An arginine on a loop of ModE, a DNA-binding transcriptional regulator from Bacillota, met two acidic side chains and an aromatic ring of the starting binder. Nearby, the target offered a hydrophobic patch bordered by more basic residues.

Target sequence: MDHLRYHLTVRLYRQDKSFGPGPMRLLRGVEEGGSLHQAAEAMGMSYSKAWTLLRKLEKEWGFTLLDRQPGGPKGGGSVLTPEGRDLLERYEAMCAQVEQAAQKAFAQYFQ

The starting design was an 84-residue minibinder that made most of its contacts through its third helix: DERALRRRIWEAMSRADPDEEEVLALVRRFRAYSRKARKDLADELEMDFGGELFQAAETGSMSAAERRRFARLLRRAARILRPR

The two are predicted to dock like this:
């Protein structure tokens, strides 16, 4: 039974568009590297696609997540808005708490 | 309607072991909608579930075979959706 595993994903919805692993990785990449272009490329996604998808998410969620840096370097300099950073950090904290609970429950019921 | 079908596709893809026939049947029904709606959904699925695949690889929560199977399903679903 050494191969028993579980998989867990958190997605937050207001209506149709989720904030989940994809948007989280893009925003975390921008926070750490200052470039949506580089964050998108790390995920195998074009910059224009990543930008368009995040803007649609912003529209549904009611606040901006990302701004361009004026005069940014080649590769599309970007920064998180205060609202984007707040969402990112809360999402990550929620995911950490959920994973901890899941690991405990998994050990209790399946070991 | 479009929103309901979009939601059904997301739910089907989110199952622990997605049923490929179910997912593709729903995706084919979505082809009745506009080129923009289909392109948008394909892009959104690839972003979110692509992110999930990276997460699964990092945590080891899915085997390589499971990740390849899911990636193939995602690629097929997106291909059916996208305008030619």
């Amino acid at each position: 039974m050494d191969h028993l595993r579980y998989h867990l994903t958190v997605r937050l919805y207001r209506q149709d568009k989720s904030f989940g692993p994809g948007p989280m990785r893009l925003l975390r990449g921008v926070e750490e590297g200052g470039s949506l272009h580089q964050a998108a490329e790390a995920m195998g996604m074009s910059y224009s696609k990543a930008w368009t998808l995040l803007r649609k998410l912003e529209k549904e969620w009611g606040f901006t997540l990302l701004d361009r840096q004026p005069g940014g370097p080649k590769g599309g300099g970007s920064v998180l808005t205060p609202e984007g950073r707040d969402l990112l950090e809360r999402y990550e904290a929620m995911c950490a708490q959920v994973e901890q609970a899941a690991q405990k429950a998994f050990a209790q019921y399946f070991q | 309607d479009e929103r309901a079908l979009r939601r059904r596709i997301w739910e089907a893809m989110s199952r622990a072991d997605p049923d490929e026939e179910e997912v593709l049947a729903l995706v084919r029904r979505f082809r009745a909608y506009s080129r923009k709606a289909r392109k948008d959904l394909a892009d959104e699925l690839e972003m979110d579930f692509g992110g999930e695949l990276f997460q699964a690889a990092e945590t080891g929560s899915m085997s390589a075979a499971e990740r390849r199977r899911f990636a193939r399903l995602l690629r097929r679903a997106a291909r059916i959706l996208r305008p030619r």

Structures and outcomes alike were computed: a prediction of the interface, not an assay, decided each verdict. Each mutant was made from the best design so far and compared with it.

## Mutant 1: S14D

S14, in the binder's first helix, only grazed target R11. With aspartate there, the design was less likely to bind, by the model. No reliable pose emerged, so contacts could not explain why an acid near an arginine fared poorly.

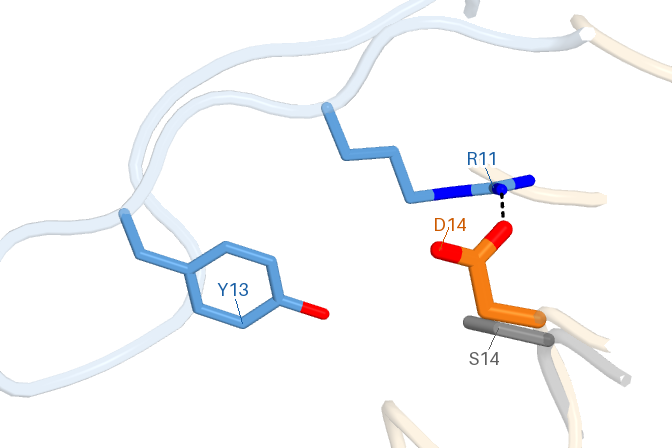
S14D beside target R11 and Y13, with the old side chain gray, the new one orange and the target's residues blue. The close-ups each come from a single predicted structure, whose polar contacts are dashed; the description keeps to bonds found in a majority of the models.

## Mutant 2: F54Q

F54, in binder helix 3, lay against target R25 and M43. The model found the glutamine mutant more likely to bind, and the swap was kept. Q54 retained both contacts and added a hydrogen bond to R25, suggesting that a polar tip suited this partly charged spot. Elsewhere, binder D48 gained a hydrogen bond to the target backbone and binder Q55 lost one.

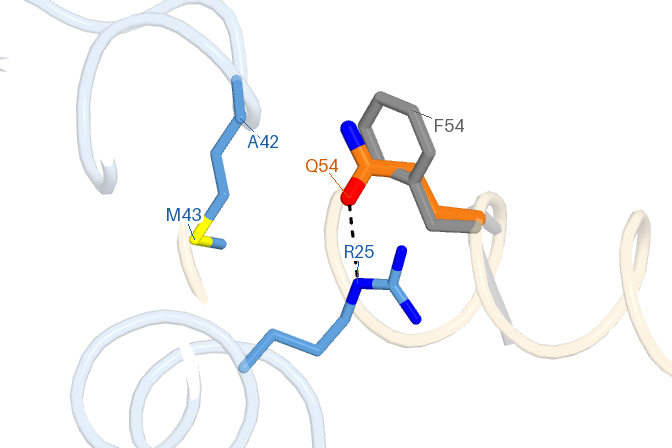
F54Q with target R25, A42 and M43.

## Mutant 3: D40W/A56S

In binder helix 3, D40 formed a salt bridge with target K56, while A56 brushed target H7. Together the swaps made binding far less likely, by the model. W40 still rested on K56 but could not pair with its charge, and S56 remained marginal. The lost salt bridge was a plausible cause, though neither swap was tested alone.

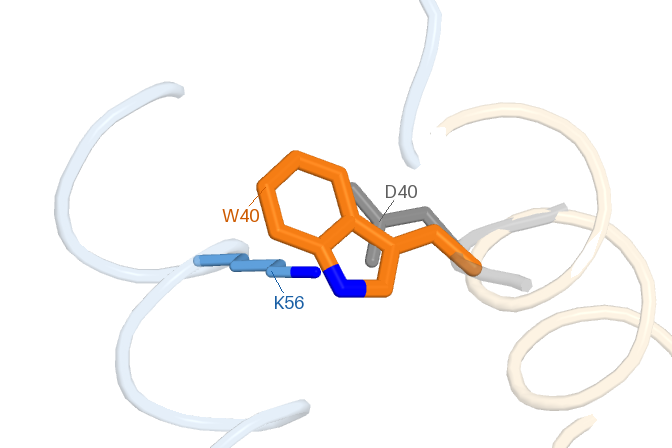
D40W beside target K56.

## Mutant 4: D48E

Binder D48, in helix 3, made a salt bridge with target R11 and hydrogen bonds to target S18 and the G22 backbone. Lengthening it left the predicted chance of binding about the same, and the swap was not kept. E48 preserved the salt bridge and bonded to the target's G20 backbone instead, apparently an even trade.

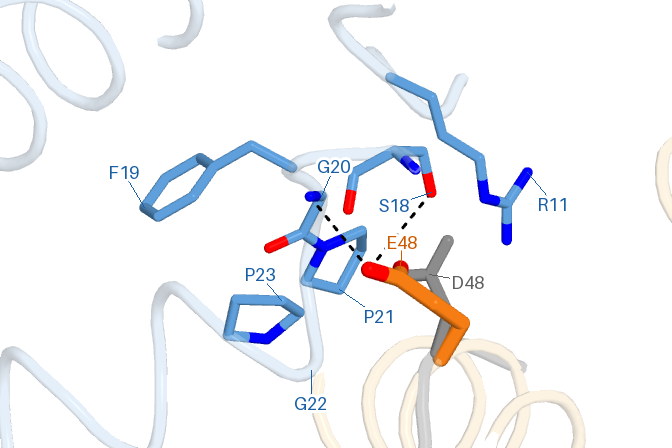
D48E with target R11 and the stretch from S18 to P23.

## Mutant 5: F49E

The ring of binder F49, in helix 3, rested against target R11. By the model, the glutamate mutant was far less likely to bind. E49 did form a salt bridge with R11, but binder D48 and E52 already paired with that arginine. Another acid probably crowded like charges together while removing useful aromatic packing.

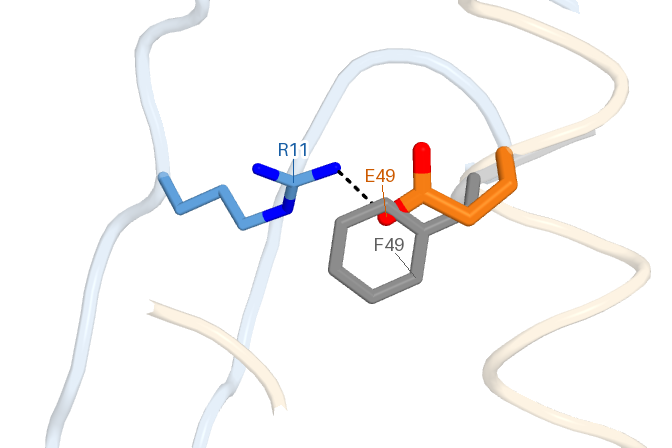
F49E beside target R11.

## Mutant 6: G51K/Q54E

In binder helix 3, G51 lightly touched target P21, G22 and R25, and Q54 hydrogen-bonded to R25 and lay against target M43. The double mutant was far less likely to bind in the prediction, which gave no dependable pose. Lysine may have lacked room, but its effect could not be separated from that of the new acid.

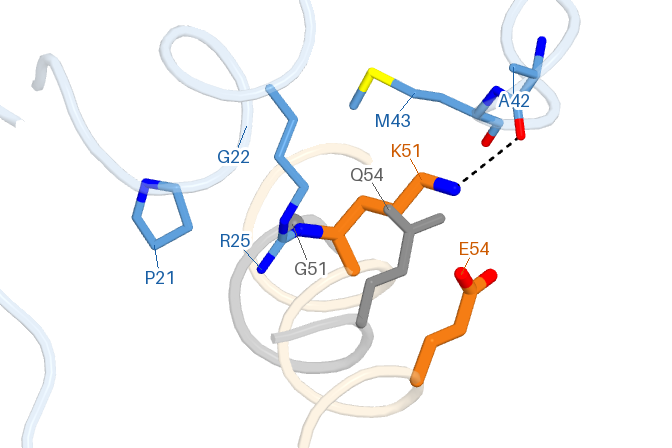
G51K/Q54E with target P21, G22, R25, A42 and M43.

## Mutant 7: R3E

R3, in binder helix 1, formed a salt bridge with target D16. Reversing its charge lowered the modelled likelihood of binding. E3 sat close to D16, so repulsion had presumably replaced attraction.

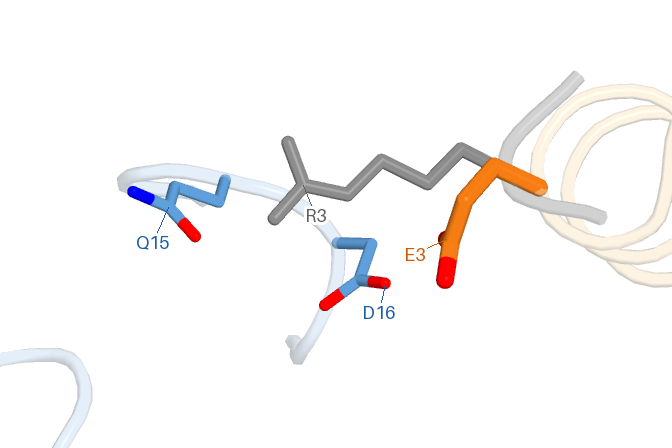
R3E near target Q15 and D16.

## Mutant 8: R29E/M47F

Binder R29, in helix 2, had no lasting target contact, whereas M47, in helix 3, occupied the patch formed by target G22, P23, L26, M45 and L53. This mutant was more likely to bind, by the model, and both swaps were carried forward. F47 kept those contacts and also reached target M43, and binder E44 gained a salt bridge with target K56. Since E29 stayed out of the interface, fuller hydrophobic packing was the likelier explanation, although the swaps were not separated.

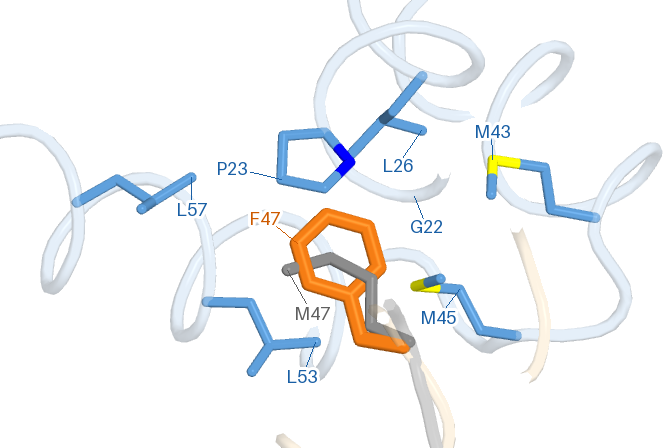
M47F among target G22, P23, L26, M43, M45, L53 and L57.

## Mutant 9: D48E

The same swap was now made next to binder F47. Here D48 still engaged target R11 and S18 but had lost its bond to the G22 backbone. This time the model judged the mutant more likely to bind, and it became the best design so far. E48 held the salt bridge and bonded to the backbone of target G20 and G22, while binder W10 gained a hydrogen bond to S18. The extra length seemed to recover a contact that aspartate no longer made, showing how a swap's value can depend on its neighbors.

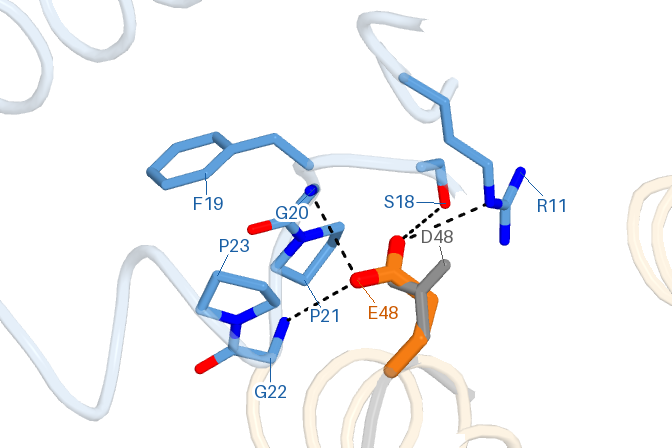
D48E with target R11, S18, G20 and G22.

## Mutant 10: E48Q

Binder E48 linked target R11 to the backbone at G20 and G22. Its neutral counterpart left the design less likely to bind, by the model. Q48 lost those links and turned to target S18 and P23, and binder F49 came away from R11. As the two side chains are similar in size, the charge probably mattered.

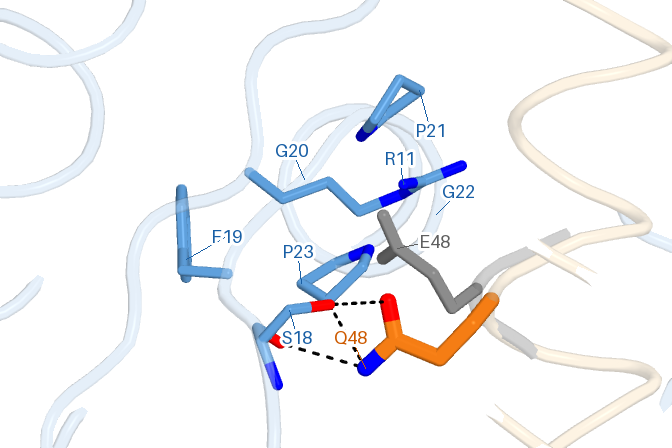
E48Q with target R11 and residues S18 to P23.

## Mutant 11: E20D/V27A

Neither E20 nor V27, both in binder helix 2, touched the target consistently. Binding was predicted to be less likely after the swaps. The new residues made no steady contact either, but binder E48 and Q54 lost hydrogen bonds to the backbone of target G20 and M43, respectively. Any effect was presumably indirect.

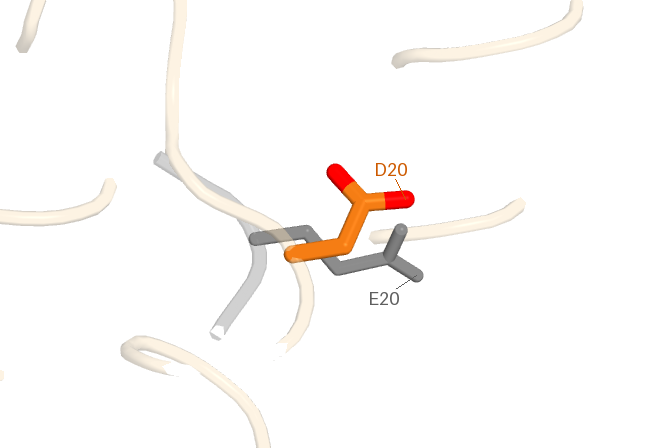
E20D, with no target residue close enough to draw.

## Mutant 12: V27A

Binder V27, away from the interface, was next swapped alone. The mutant was about as likely to bind as before, by the model, and was not kept. A27 also had no stable target contact. This pointed to E20D, or the combination, as the source of the previous loss.

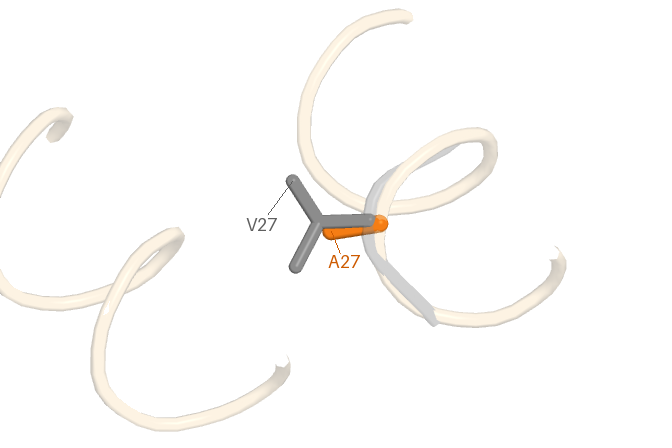
V27A, with no target residue near enough to show.

## Mutant 13: D40N/E44R

D40 and E44, in binder helix 3, both formed salt bridges with target K56, and E44 also leaned on target K17. The model rated this mutant far less likely to bind. N40 made only a hydrogen bond to K56, while R44 bonded to the target's D16 backbone but brought positive charge near K17. Together the swaps probably spoiled the charge match with these lysines.

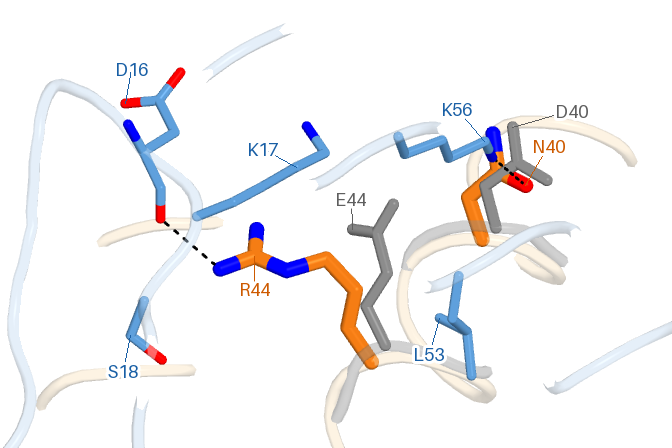
D40N/E44R with target D16, K17, S18, L53 and K56.

## Mutant 14: F49Y

This swap added a hydroxyl to binder F49, the ring lying on target R11. It made the design less likely to bind, by the model. Y49 still lay on R11, so its own contacts did not explain the drop, though binder W10 lost its hydrogen bond to target S18. Taken with F49E, the result suggested a preference for a nonpolar ring.

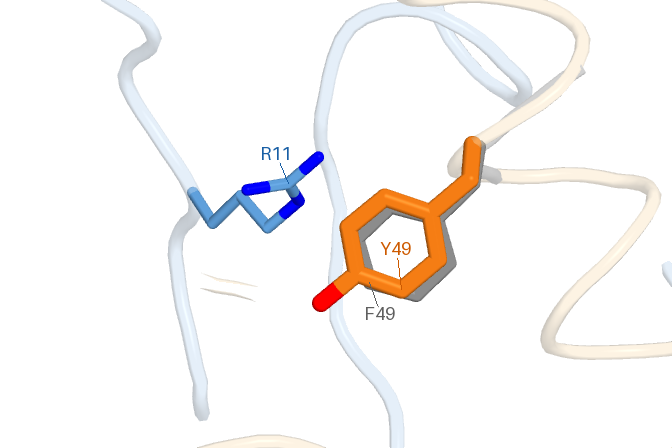
F49Y beside target R11.

## Mutant 15: A16G

A16 sat in a binder loop with no persistent target contact. Glycine made no appreciable difference to the predicted likelihood of binding, and alanine stayed. G16 was also clear of the target, so the methyl group appeared dispensable.

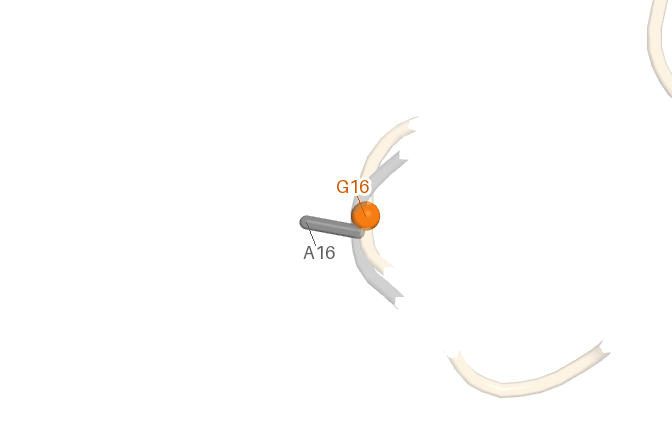
A16G, with no target residue within drawing range.

## Mutant 16: R7S

Binder R7, in helix 1, had paired with target D16 at the start but no longer held a steady contact. By the model, the serine mutant was roughly as likely to bind, and it was set aside. S7 just brushed D16, and there had apparently been little to lose.

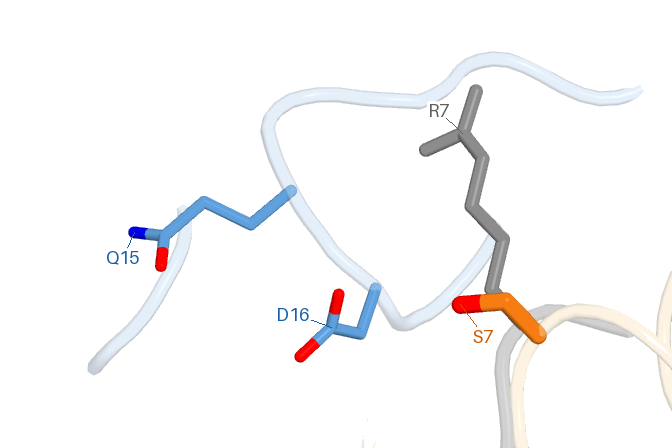
R7S near target Q15 and D16.

## Mutant 17: G51K

Binder G51, in helix 3, skimmed target P21, G22, R25 and M43. Lysine alone made binding far less likely in the model, and no trustworthy pose was found. Glycine probably let the helix approach closely where a long, positive side chain would collide with the target or repel R25. This swap could have accounted for the result of G51K/Q54E, leaving the effect of Q54E unknown.

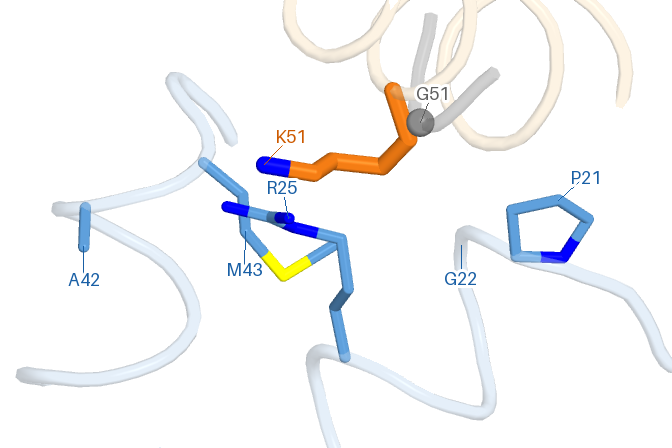
G51K with target P21, G22, R25, A42 and M43.

## Mutant 18: W10T/E44Q

W10, in binder helix 1, covered target Y13, K17 and S18, while binder E44 touched K17 and paired with target K56. The mutant was less likely to bind, by the model. T10 scarcely reached target D16, and Q44 traded the salt bridge for a bond to the D16 backbone. Binder E48 also lost its salt bridge with target R11. Reduced packing and lost charge pairs may both have contributed.

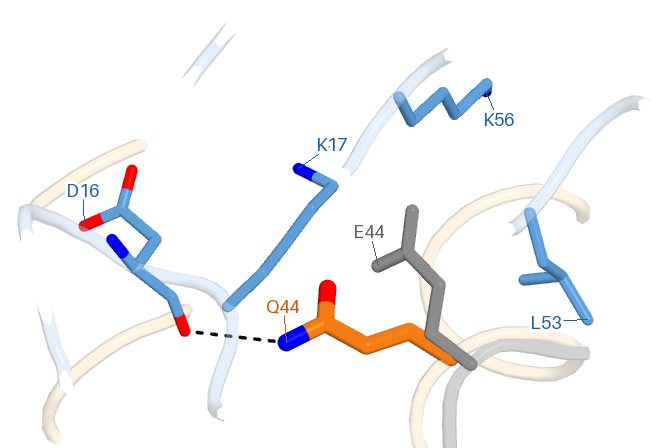
E44Q with target D16, K17, L53 and K56.

## Mutant 19: F47M/Q54L

Binder F47 filled the hydrophobic patch, and Q54 hydrogen-bonded to target R25 and the M43 backbone. With both replaced, the model found binding far less likely. M47 missed target L26, M43 and L57, while L54 touched R25 and M43 without hydrogen bonds. Both losses fitted the earlier results at these positions, but their shares could not be assigned.

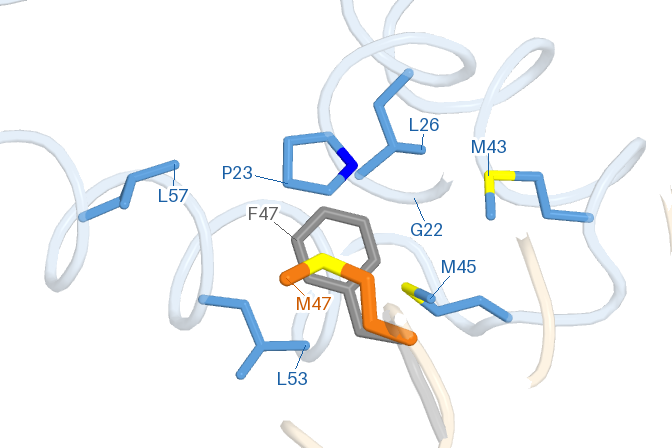
F47M among target G22, P23, L26, M43, M45, L53 and L57.

## The final design

The best design overall was mutant 9, carrying R29E/M47F/D48E/F54Q. By the model, it was far more likely to bind than the start, and its interface was predicted with confidence.

Final sequence: DERALRRRIWEAMSRADPDEEEVLALVREFRAYSRKARKDLADELEFEFGGELQQAAETGSMSAAERRRFARLLRRAARILRPR

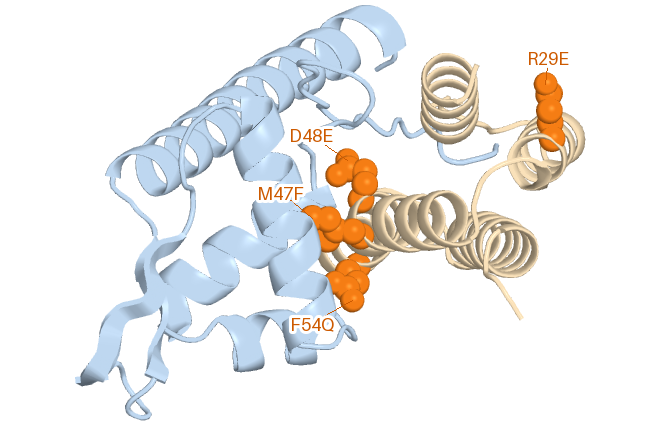
The final complex, with the target pale blue, the binder pale orange and the side chains that differ from the start as orange spheres.

## What ModE wanted from a binder

The predictions favored a helix with a large hydrophobic side chain at binder position 47, where phenylalanine reached target L26, M43, M45, L53 and L57. Around target R11, they favored glutamate at 48, long enough to reach the target backbone too, and phenylalanine at 49. Binder E52 completed that cluster but was never varied. Glycine suited the close approach at 51, and glutamine at 54 supplied hydrogen bonds at the edge of the patch.

Farther out, the preferred designs kept acids at binder positions 40 and 44 facing target K56 and tryptophan at 10 against the target's loop, though these were changed only in double mutants. Arginine at binder position 3 complemented target D16. The predictions argued against lysine at 51, an acid at 3, 14 or 49, tyrosine at 49, and removing the charge at 48.